A protein surface that sets nonpolar side chains beside charged ones poses a double problem: a binder must cover the first kind closely while leaving the second with water or a suitable partner. The site considered here, on a bacterial NYN domain-containing protein, is such a surface. Its helices and loops present prolines, aromatic rings and aliphatic groups alongside arginines and aspartates.

The target sequence is: MSQRKTYLLVDGENIDATLGMNVLGRRPNPDERPRWDRITAFAAQVWGQDVVPLFFLNATSGQMPMPFVQALLAMGYRPIPLAGSATEKVVDIGIQRTLDALAERDGDVLLASHDGDFLPQIEALLGSDRKVGLLAFREFVNAKFAELGARGLETFDLEGDAAAFTTLLPRVRIIPLEEFDPVRYL

The starting design, a helical minibinder of 93 residues, is: PSNEEIERKFLSLFEQFFDQLRKALKEGDEDHADYTLEWMIGLFEVYLQKLKNPNAEEYVQRMIQIVRDLTSGKINYEQFRRKVRELLREAAQ

The two are predicted to dock like this:
Amino acid sequence: MSQRKTYLLVDGENIDATLGMNVLGRRPNPDERPRWDRITAFAAQVWGQDVVPLFFLNATSGQMPMPFVQALLAMGYRPIPLAGSATEKVVDIGIQRTLDALAERDGDVLLASHDGDFLPQIEALLGSDRKVGLLAFREFVNAKFAELGARGLETFDLEGDAAAFTTLLPRVRIIPLEEFDPVRYL
Amino acid sequence: PSNEEIERKFLSLFEQFFDQLRKALKEGDEDHADYTLEWMIGLFEVYLQKLKNPNAEEYVQRMIQIVRDLTSGKINYEQFRRKVRELLREAAQ
């Protein structure tokens, strides 16, 4: 049998929007945005398994700059550029379909998103013998996701757990005592 | 792979990002310029990891400062490209 893998699904637009609208209250500077390469590194570390990292992109505009694609490839991502009508949530649909397909396969799942639209798919994945995780800004995770913790859903913080930022973000979040690192606040 | 092979590969990628950045700046497309710069920082971090550079954190901070100098207008595009190319070469030595 093939080795067990972690499937990382990245909803980059959702993370960027949450950073700008909820964390900063303004458009982020380039140095304040996520280090997407650190997210793949965290995915490999968290469960000690090889990662299949998928980066979902809304390509409905028809623009797909080649250097951006090549940077994703250099970070080890499989870019998933999706196009649809202007009213379609193509990234949400693509992630939902991918989660549905993963429910029929072996493997563990780490989803980088805050979007509650994935609740049914995440819940279905928890009905099997696998690890399922959410990677997000903890304070903006939907309460229904938090309730799934009783069913084994792990929640990881983009800043505190994945170290996905090179600038300290102006956040007030609840820190589990066992995760507290005073050096990050000095 | 050797540091020379890693440097050659990444320099080729960075040249494509420089072209995208130049176009975005010329067109006044601030969103595309910021996005391009964001990805250049991440790509540089991957470069340092591939090199197993022992000073990676310091190099990342130097790259961030070059980006800030560009976005604040302290340096122009040509100075930015030169500084990043120099940083790439220095990190591979």

Every structure described, and every gain, loss or lack of change in binding, is a computational estimate rather than a measurement. Each candidate is made from the running best, initially the starting design, and compared with it.

## Candidate 1: Q20E

The substitution Q20E is predicted to be neutral for binding. In the binder's first helix, Q20 rests against target P67. Glutamate, similar in size but negatively charged, only grazes target P67 and F68. Elsewhere, binder L13 gains contact with target P67 and binder I41 with target P30, without evident net benefit. The starting design remains the running best.

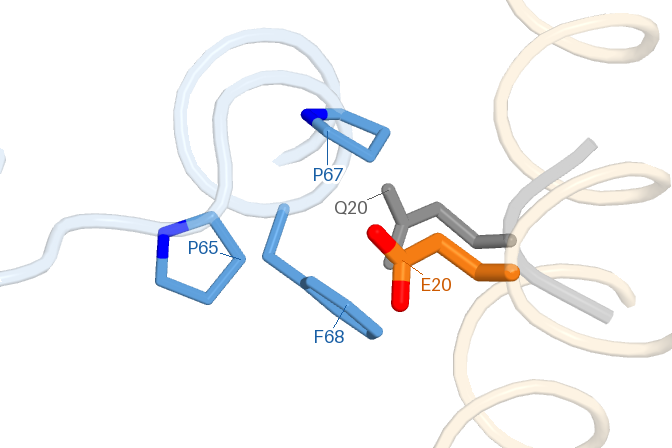
Q20E is shown near target P65, P67 and F68, with the old side chain in gray, the new one in orange and target residues in blue. Only one of the repeated predictions is pictured each time, with dashes for its possible hydrogen bonds; the discussion ignores those that don't recur across predictions.

## Candidate 2: E45G

The E45G variant's affinity is estimated to be close to that of the running best. E45, in the binder's second helix, forms a salt bridge with target R38 but also lies against the like-charged target D37. Glycine gives up both, and the salt bridge from binder E38 to target R33 also disappears. Attraction and repulsion at position 45 may roughly cancel, making the side chain cheap to remove. The substitution is not kept.

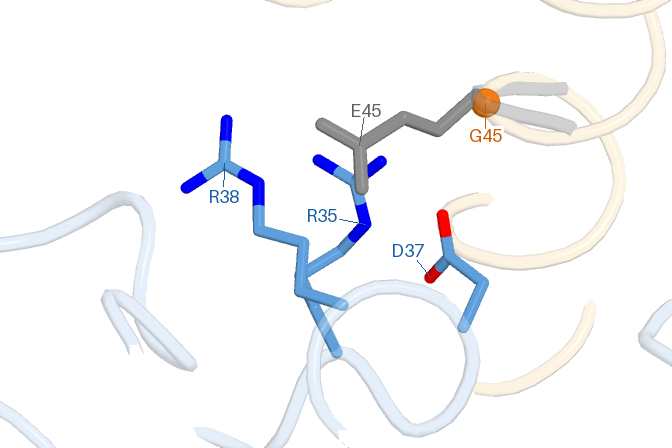
E45G is shown with target R35, D37 and R38.

## Candidate 3: I41V

If I41V is applied to the binder, binding is expected to go down sharply. From the second helix, I41 reaches target D31 and R35. Valine, shorter by one carbon, keeps only a faint contact with that arginine, and binder E45 no longer lies closely against target R38. Both side chains are branched and nonpolar, so the likely deficit is reach. Isoleucine stays.

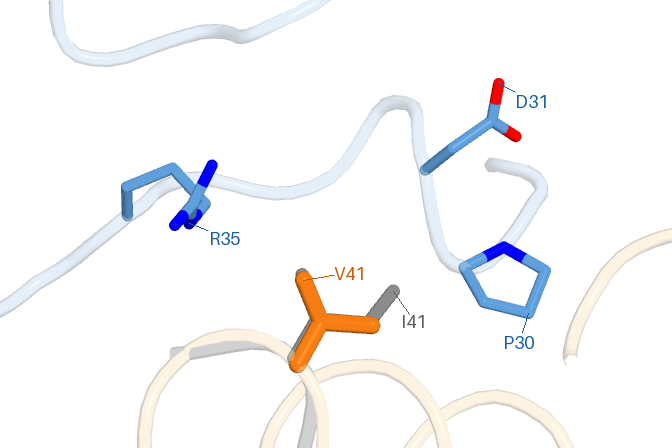
I41V is shown with target P30, D31 and R35.

## Candidate 4: E45Y and I64N

The predicted effect of E45Y with I64N is strongly negative. In the running best, binder E45 pairs with target R38, while I64 in the binder's third helix meets target D31 and T166. The variant cannot be placed reliably on the target, so its contacts are unknown. A bulky ring at 45 or a polar amide at 64 could each disturb the fit, but their effects cannot be separated. Neither is retained.

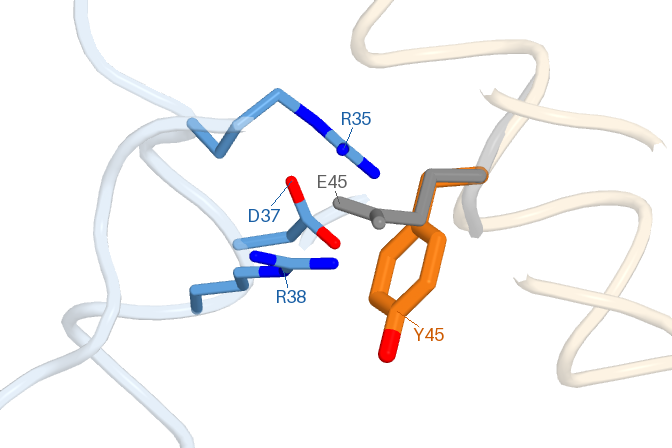
E45Y is shown with target R35, D37 and R38.

## Candidate 5: Q20A

When Q20A is put into the binder, modelled affinity holds. Alanine merely brushes target P67, against which glutamine rests more fully. That contact, and the glutamine amide, apparently contribute little. The running best is unchanged.

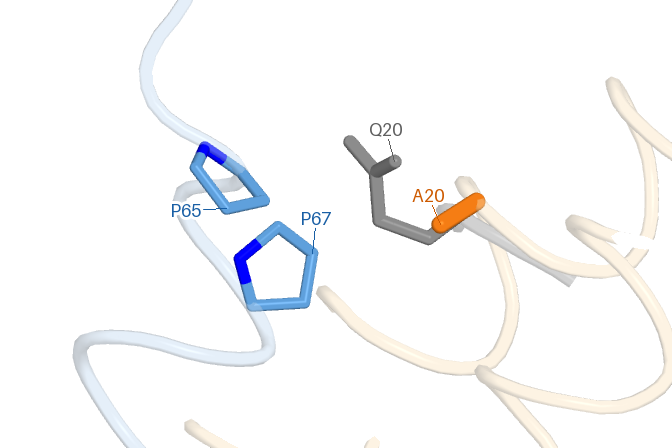
Q20A is shown beside target P65 and P67.

## Candidate 6: F17V and G42I

Judged against the running best, F17V with G42I confers greatly diminished predicted binding. F17, in the binder's first helix, covers target P67, F68 and A71, while G42 in the second lies just within reach of target D37 and M75. No dependable bound arrangement emerges for the variant. Valine may leave nonpolar surface uncovered, and isoleucine may crowd a place where glycine allows close approach, but either explanation is conjecture. Both substitutions are set aside.

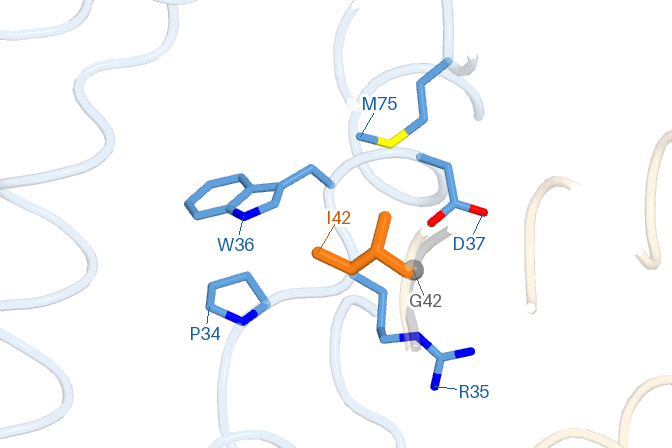
G42I is shown among target P34, R35, W36, D37 and M75.

## Candidate 7: F17L and W39F

For F17L combined with W39F, the computed verdict is strongly destabilizing for binding. W39, in the binder's second helix, occupies a hydrophobic pocket formed by target W36, F55, F68, A71, L72 and M75. Phenylalanine remains there but loses target F55 and M75. Leucine at binder position 17 keeps target P67 and F68 but loses A71. Nonpolar contact thus thins at both positions, and this candidate alone cannot show which matters. The pair is not carried forward.

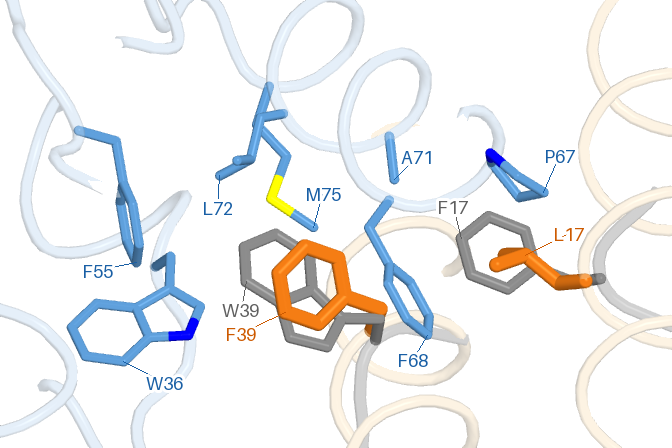
W39F and F17L are shown with target W36, F55, P67, F68, A71, L72 and M75.

## Candidate 8: W39L

The W39L variant's affinity is estimated to be far lower than that of the running best. Leucine retains target F68 and A71 but no longer reaches W36, F55, L72 or M75 in the same pocket. Hydrophobic character alone seems insufficient here, perhaps because leucine lacks the length and flat face of an aromatic side chain. The starting design still stands.

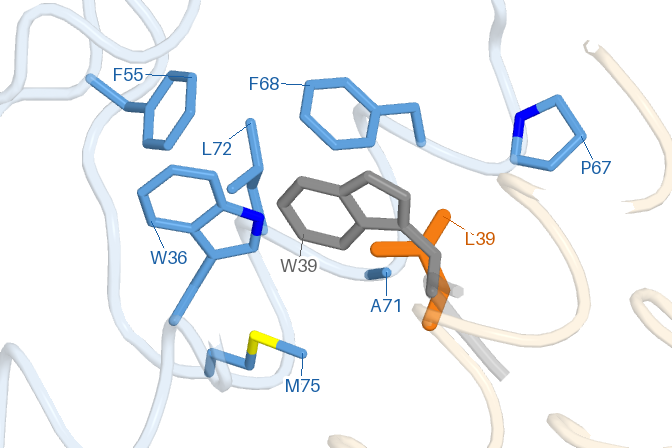
W39L is shown with target residues including W36, F55, F68, A71, L72 and M75.

## Candidate 9: W39F

If W39F is applied alone, binding is predicted to go up. Phenylalanine has a narrower set of contacts than tryptophan, but it holds target W36 and L72, both of which leucine misses. A compact ring may reach these residues while fitting more easily than the indole, although the contacts do not establish this.

This candidate becomes the running best. It differs from candidate 7 only at position 17, which implicates F17L in that earlier loss.

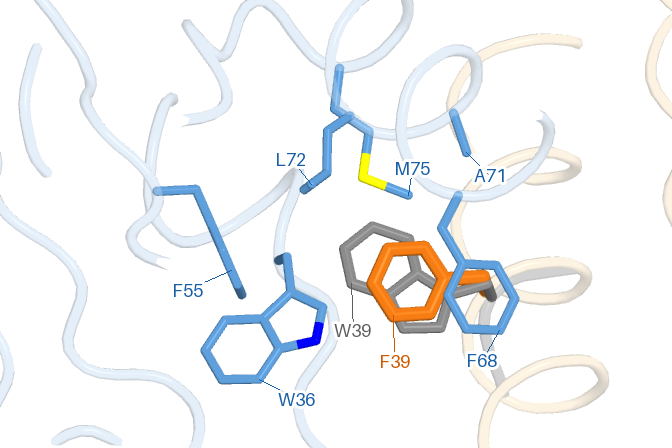
W39F is shown among target W36, F55, F68, A71, L72 and M75.

## Candidate 10: D34W

The computed effect of D34W on binding is neutral. D34, in the binder's second helix, forms a salt bridge with target R27 and touches target P30. Tryptophan surrenders the charge pair and lies against target N29 and P30, while binder E30 comes into contact with target R27. The added surface may offset the lost salt bridge. Aspartate is retained.

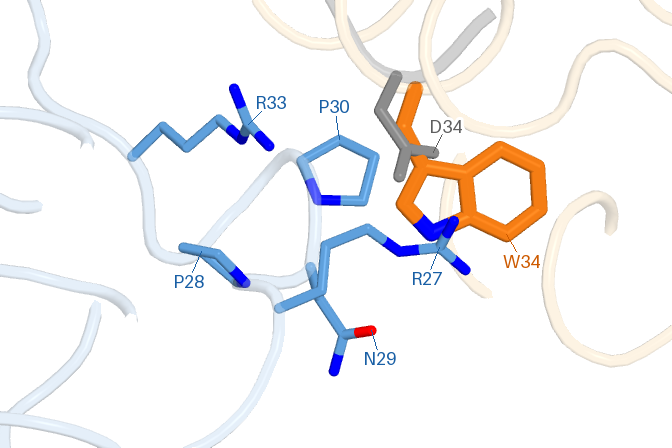
D34W is shown with target R27, P28, N29, P30 and R33.

## Candidate 11: H32I

With H32I in the binder, predicted affinity holds steady. The histidine, in the second helix, leans on target F68, whereas isoleucine scarcely reaches that ring. This contact appears dispensable, and a more hydrophobic side chain brings no evident advantage. The substitution is not adopted.

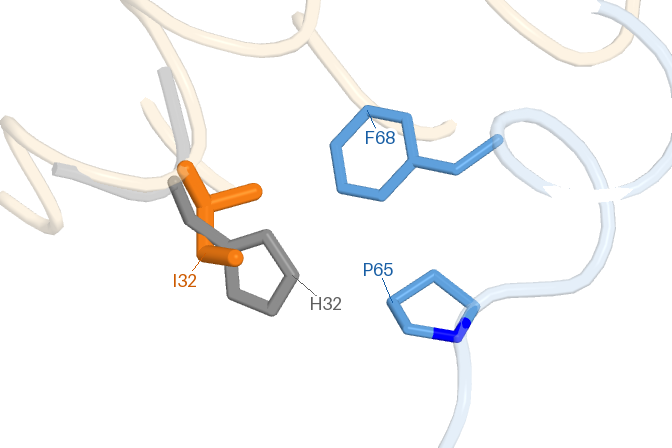
H32I is shown near target P65 and F68.

## Candidate 12: V67A

Relative to the running best, V67A confers much weaker modelled binding. V67, in the binder's third helix, sits against target P30, and alanine makes no lasting contact with the target. Binder I41 picks up contact with the proline, while binder Y35 loses target F68. A proline ring offers a nonpolar face, and valine's methyl groups are probably needed to cover it. Valine stays.

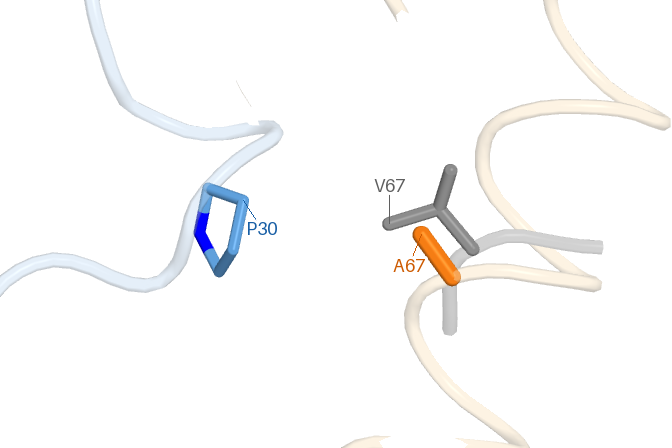
V67A is shown beside target P30.

## Candidate 13: E38S

For E38S, the predicted verdict is neutral. E38, in the binder's second helix, forms a salt bridge with target R33 and a hydrogen bond with target W36. Serine loses these, but touches target P30 and R33 and forms a hydrogen bond with target R35. The new contacts may compensate, or the charge pair may be worth little once the cost of shedding water is paid. The running best keeps glutamate.

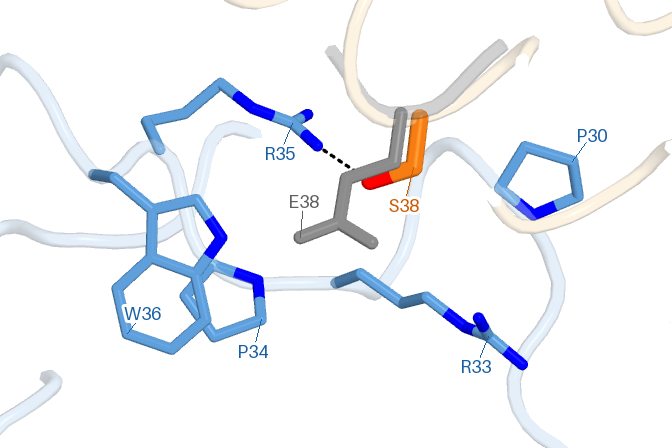
E38S is shown with target P30, R33, P34, R35 and W36.

## Candidate 14: E45R

The E45R variant's affinity is estimated to be much lower than that of the running best. Reversing the charge removes the salt bridge with target R38 and places the new arginine against target R35, another positive group. Binder E38 also loses its salt bridge with target R33, and binder F39 its contact with target W36. Since glycine is tolerated at 45 in the starting design, repulsion and disturbance of neighbouring contacts are likelier causes than the absence of glutamate. The substitution is dropped.

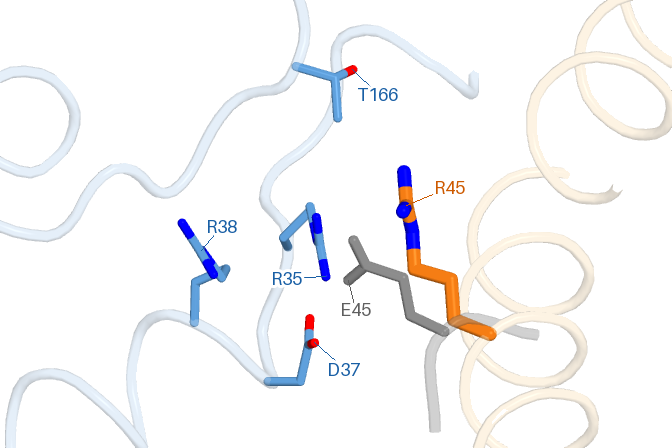
E45R is shown with target R35, D37, R38 and T166.

## Candidate 15: Q20E

If Q20E is applied to the binder that now carries F39, binding is expected to go up. Glutamine and glutamate alike only skim target P65 and P67. Binder L13 gains contact with target P67, and binder Y35 loses target F68, shifts that do not clearly explain the gain. The same substitution is neutral in candidate 1, so its value may depend on the residue at 39. Q20E joins W39F in the running best.

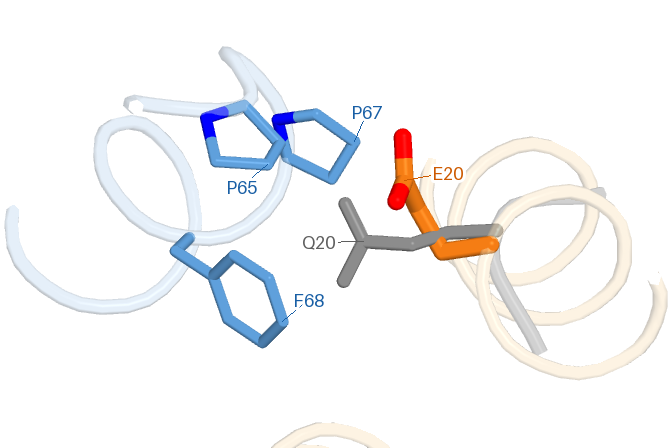
Q20E is shown near target P65, P67 and F68.

## Candidate 16: E38S

On this new background, the predicted effect of E38S is neutral. Serine preserves contact with target P30 and R33 while giving up the salt bridge to the latter and the hydrogen bond to target W36. No replacement hydrogen bond appears this time, which suggests that glutamate's polar interactions bring little net benefit. The running best is unchanged.

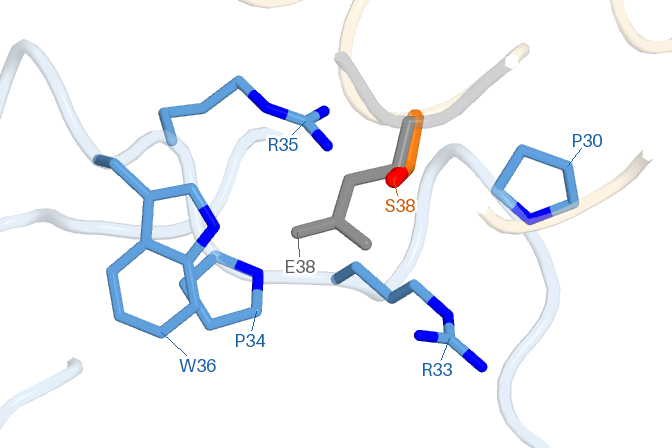
E38S is shown among target P30, R33, P34, R35 and W36.

## Candidate 17: Q16G and E38S

When Q16G and E38S enter the binder together, computed affinity rises. Q16, in the first helix, rests on target P67, which glycine hardly touches, and serine again keeps target P30 and R33 without glutamate's polar bonds. Among the shifts elsewhere, binder D31, Y35 and I41 gain contact with target R27, F68 and P30 respectively, while binder L13 loses target P67.

Because E38S alone is neutral on the same background, Q16G appears to make the difference, whether independently or in concert with serine. Smaller side chains may let the helices settle differently. Both substitutions are carried forward.

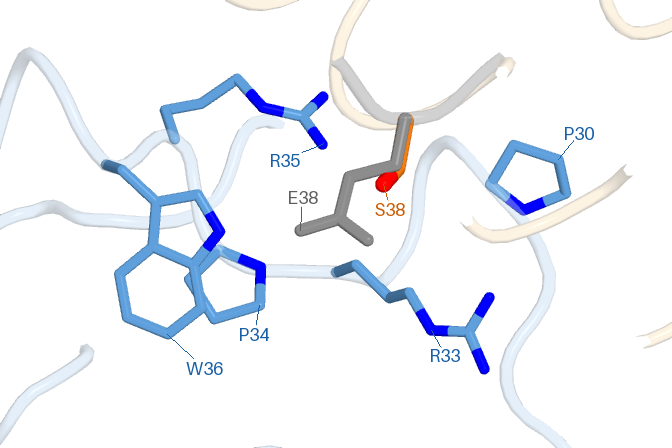
E38S is shown beside target P30, R33, P34, R35 and W36.

## Candidate 18: T71I

Judged against the running best, T71I confers no appreciable change in predicted binding. At this position in the binder's third helix, threonine and isoleucine both meet target P30. Threonine's branched side chain seemingly supplies enough contact already, and it is retained.

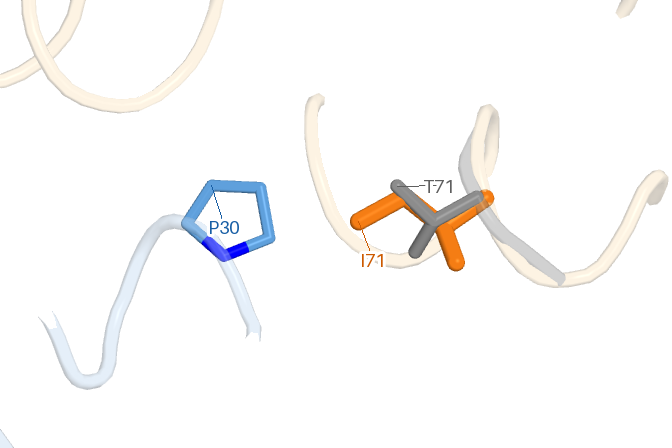
T71I is shown beside target P30.

## What the target asks of a binder

The best design overall is candidate 17, which carries Q16G, Q20E, E38S and W39F and is predicted to bind far better than the start, with a confidently modelled interface.

Its sequence is: PSNEEIERKFLSLFEGFFDELRKALKEGDEDHADYTLSFMIGLFEVYLQKLKNPNAEEYVQRMIQIVRDLTSGKINYEQFRRKVRELLREAAQ

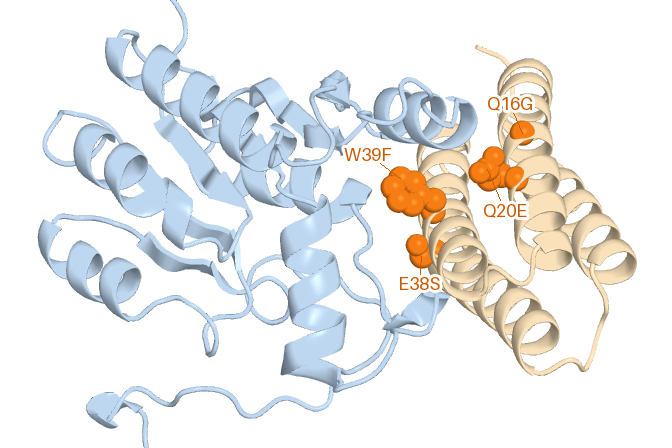
The final complex is shown with the target in pale blue, the binder in pale orange and the side chains that differ from the start as orange spheres.

The predictions favor closely fitted nonpolar side chains on two parts of the target. On the hydrophobic patch, they favor phenylalanine at binder position 39, against target W36, F68 and L72, and phenylalanine at 17, across target P67, F68 and A71. Around target P30, D31 and R35, they favor isoleucine at binder position 41 and valine at 67. Leucine at 17 or 39, valine at 41 and alanine at 67 all carry large predicted costs. Binder G42 and I64 are prudent to keep, although each is changed only alongside another substitution.

Charged contacts accompany this core: binder E30, D31 and D34 pair with target R27, binder E45 with target R38, and binder R68 with target D31. The predictions tolerate losing an individual salt bridge at binder position 34, 38 or 45, but disfavor arginine at 45, next to target R35. With F39 in place, they favor glutamate at 20 and then glycine at 16 together with serine at 38, preferences that may not transfer to another background.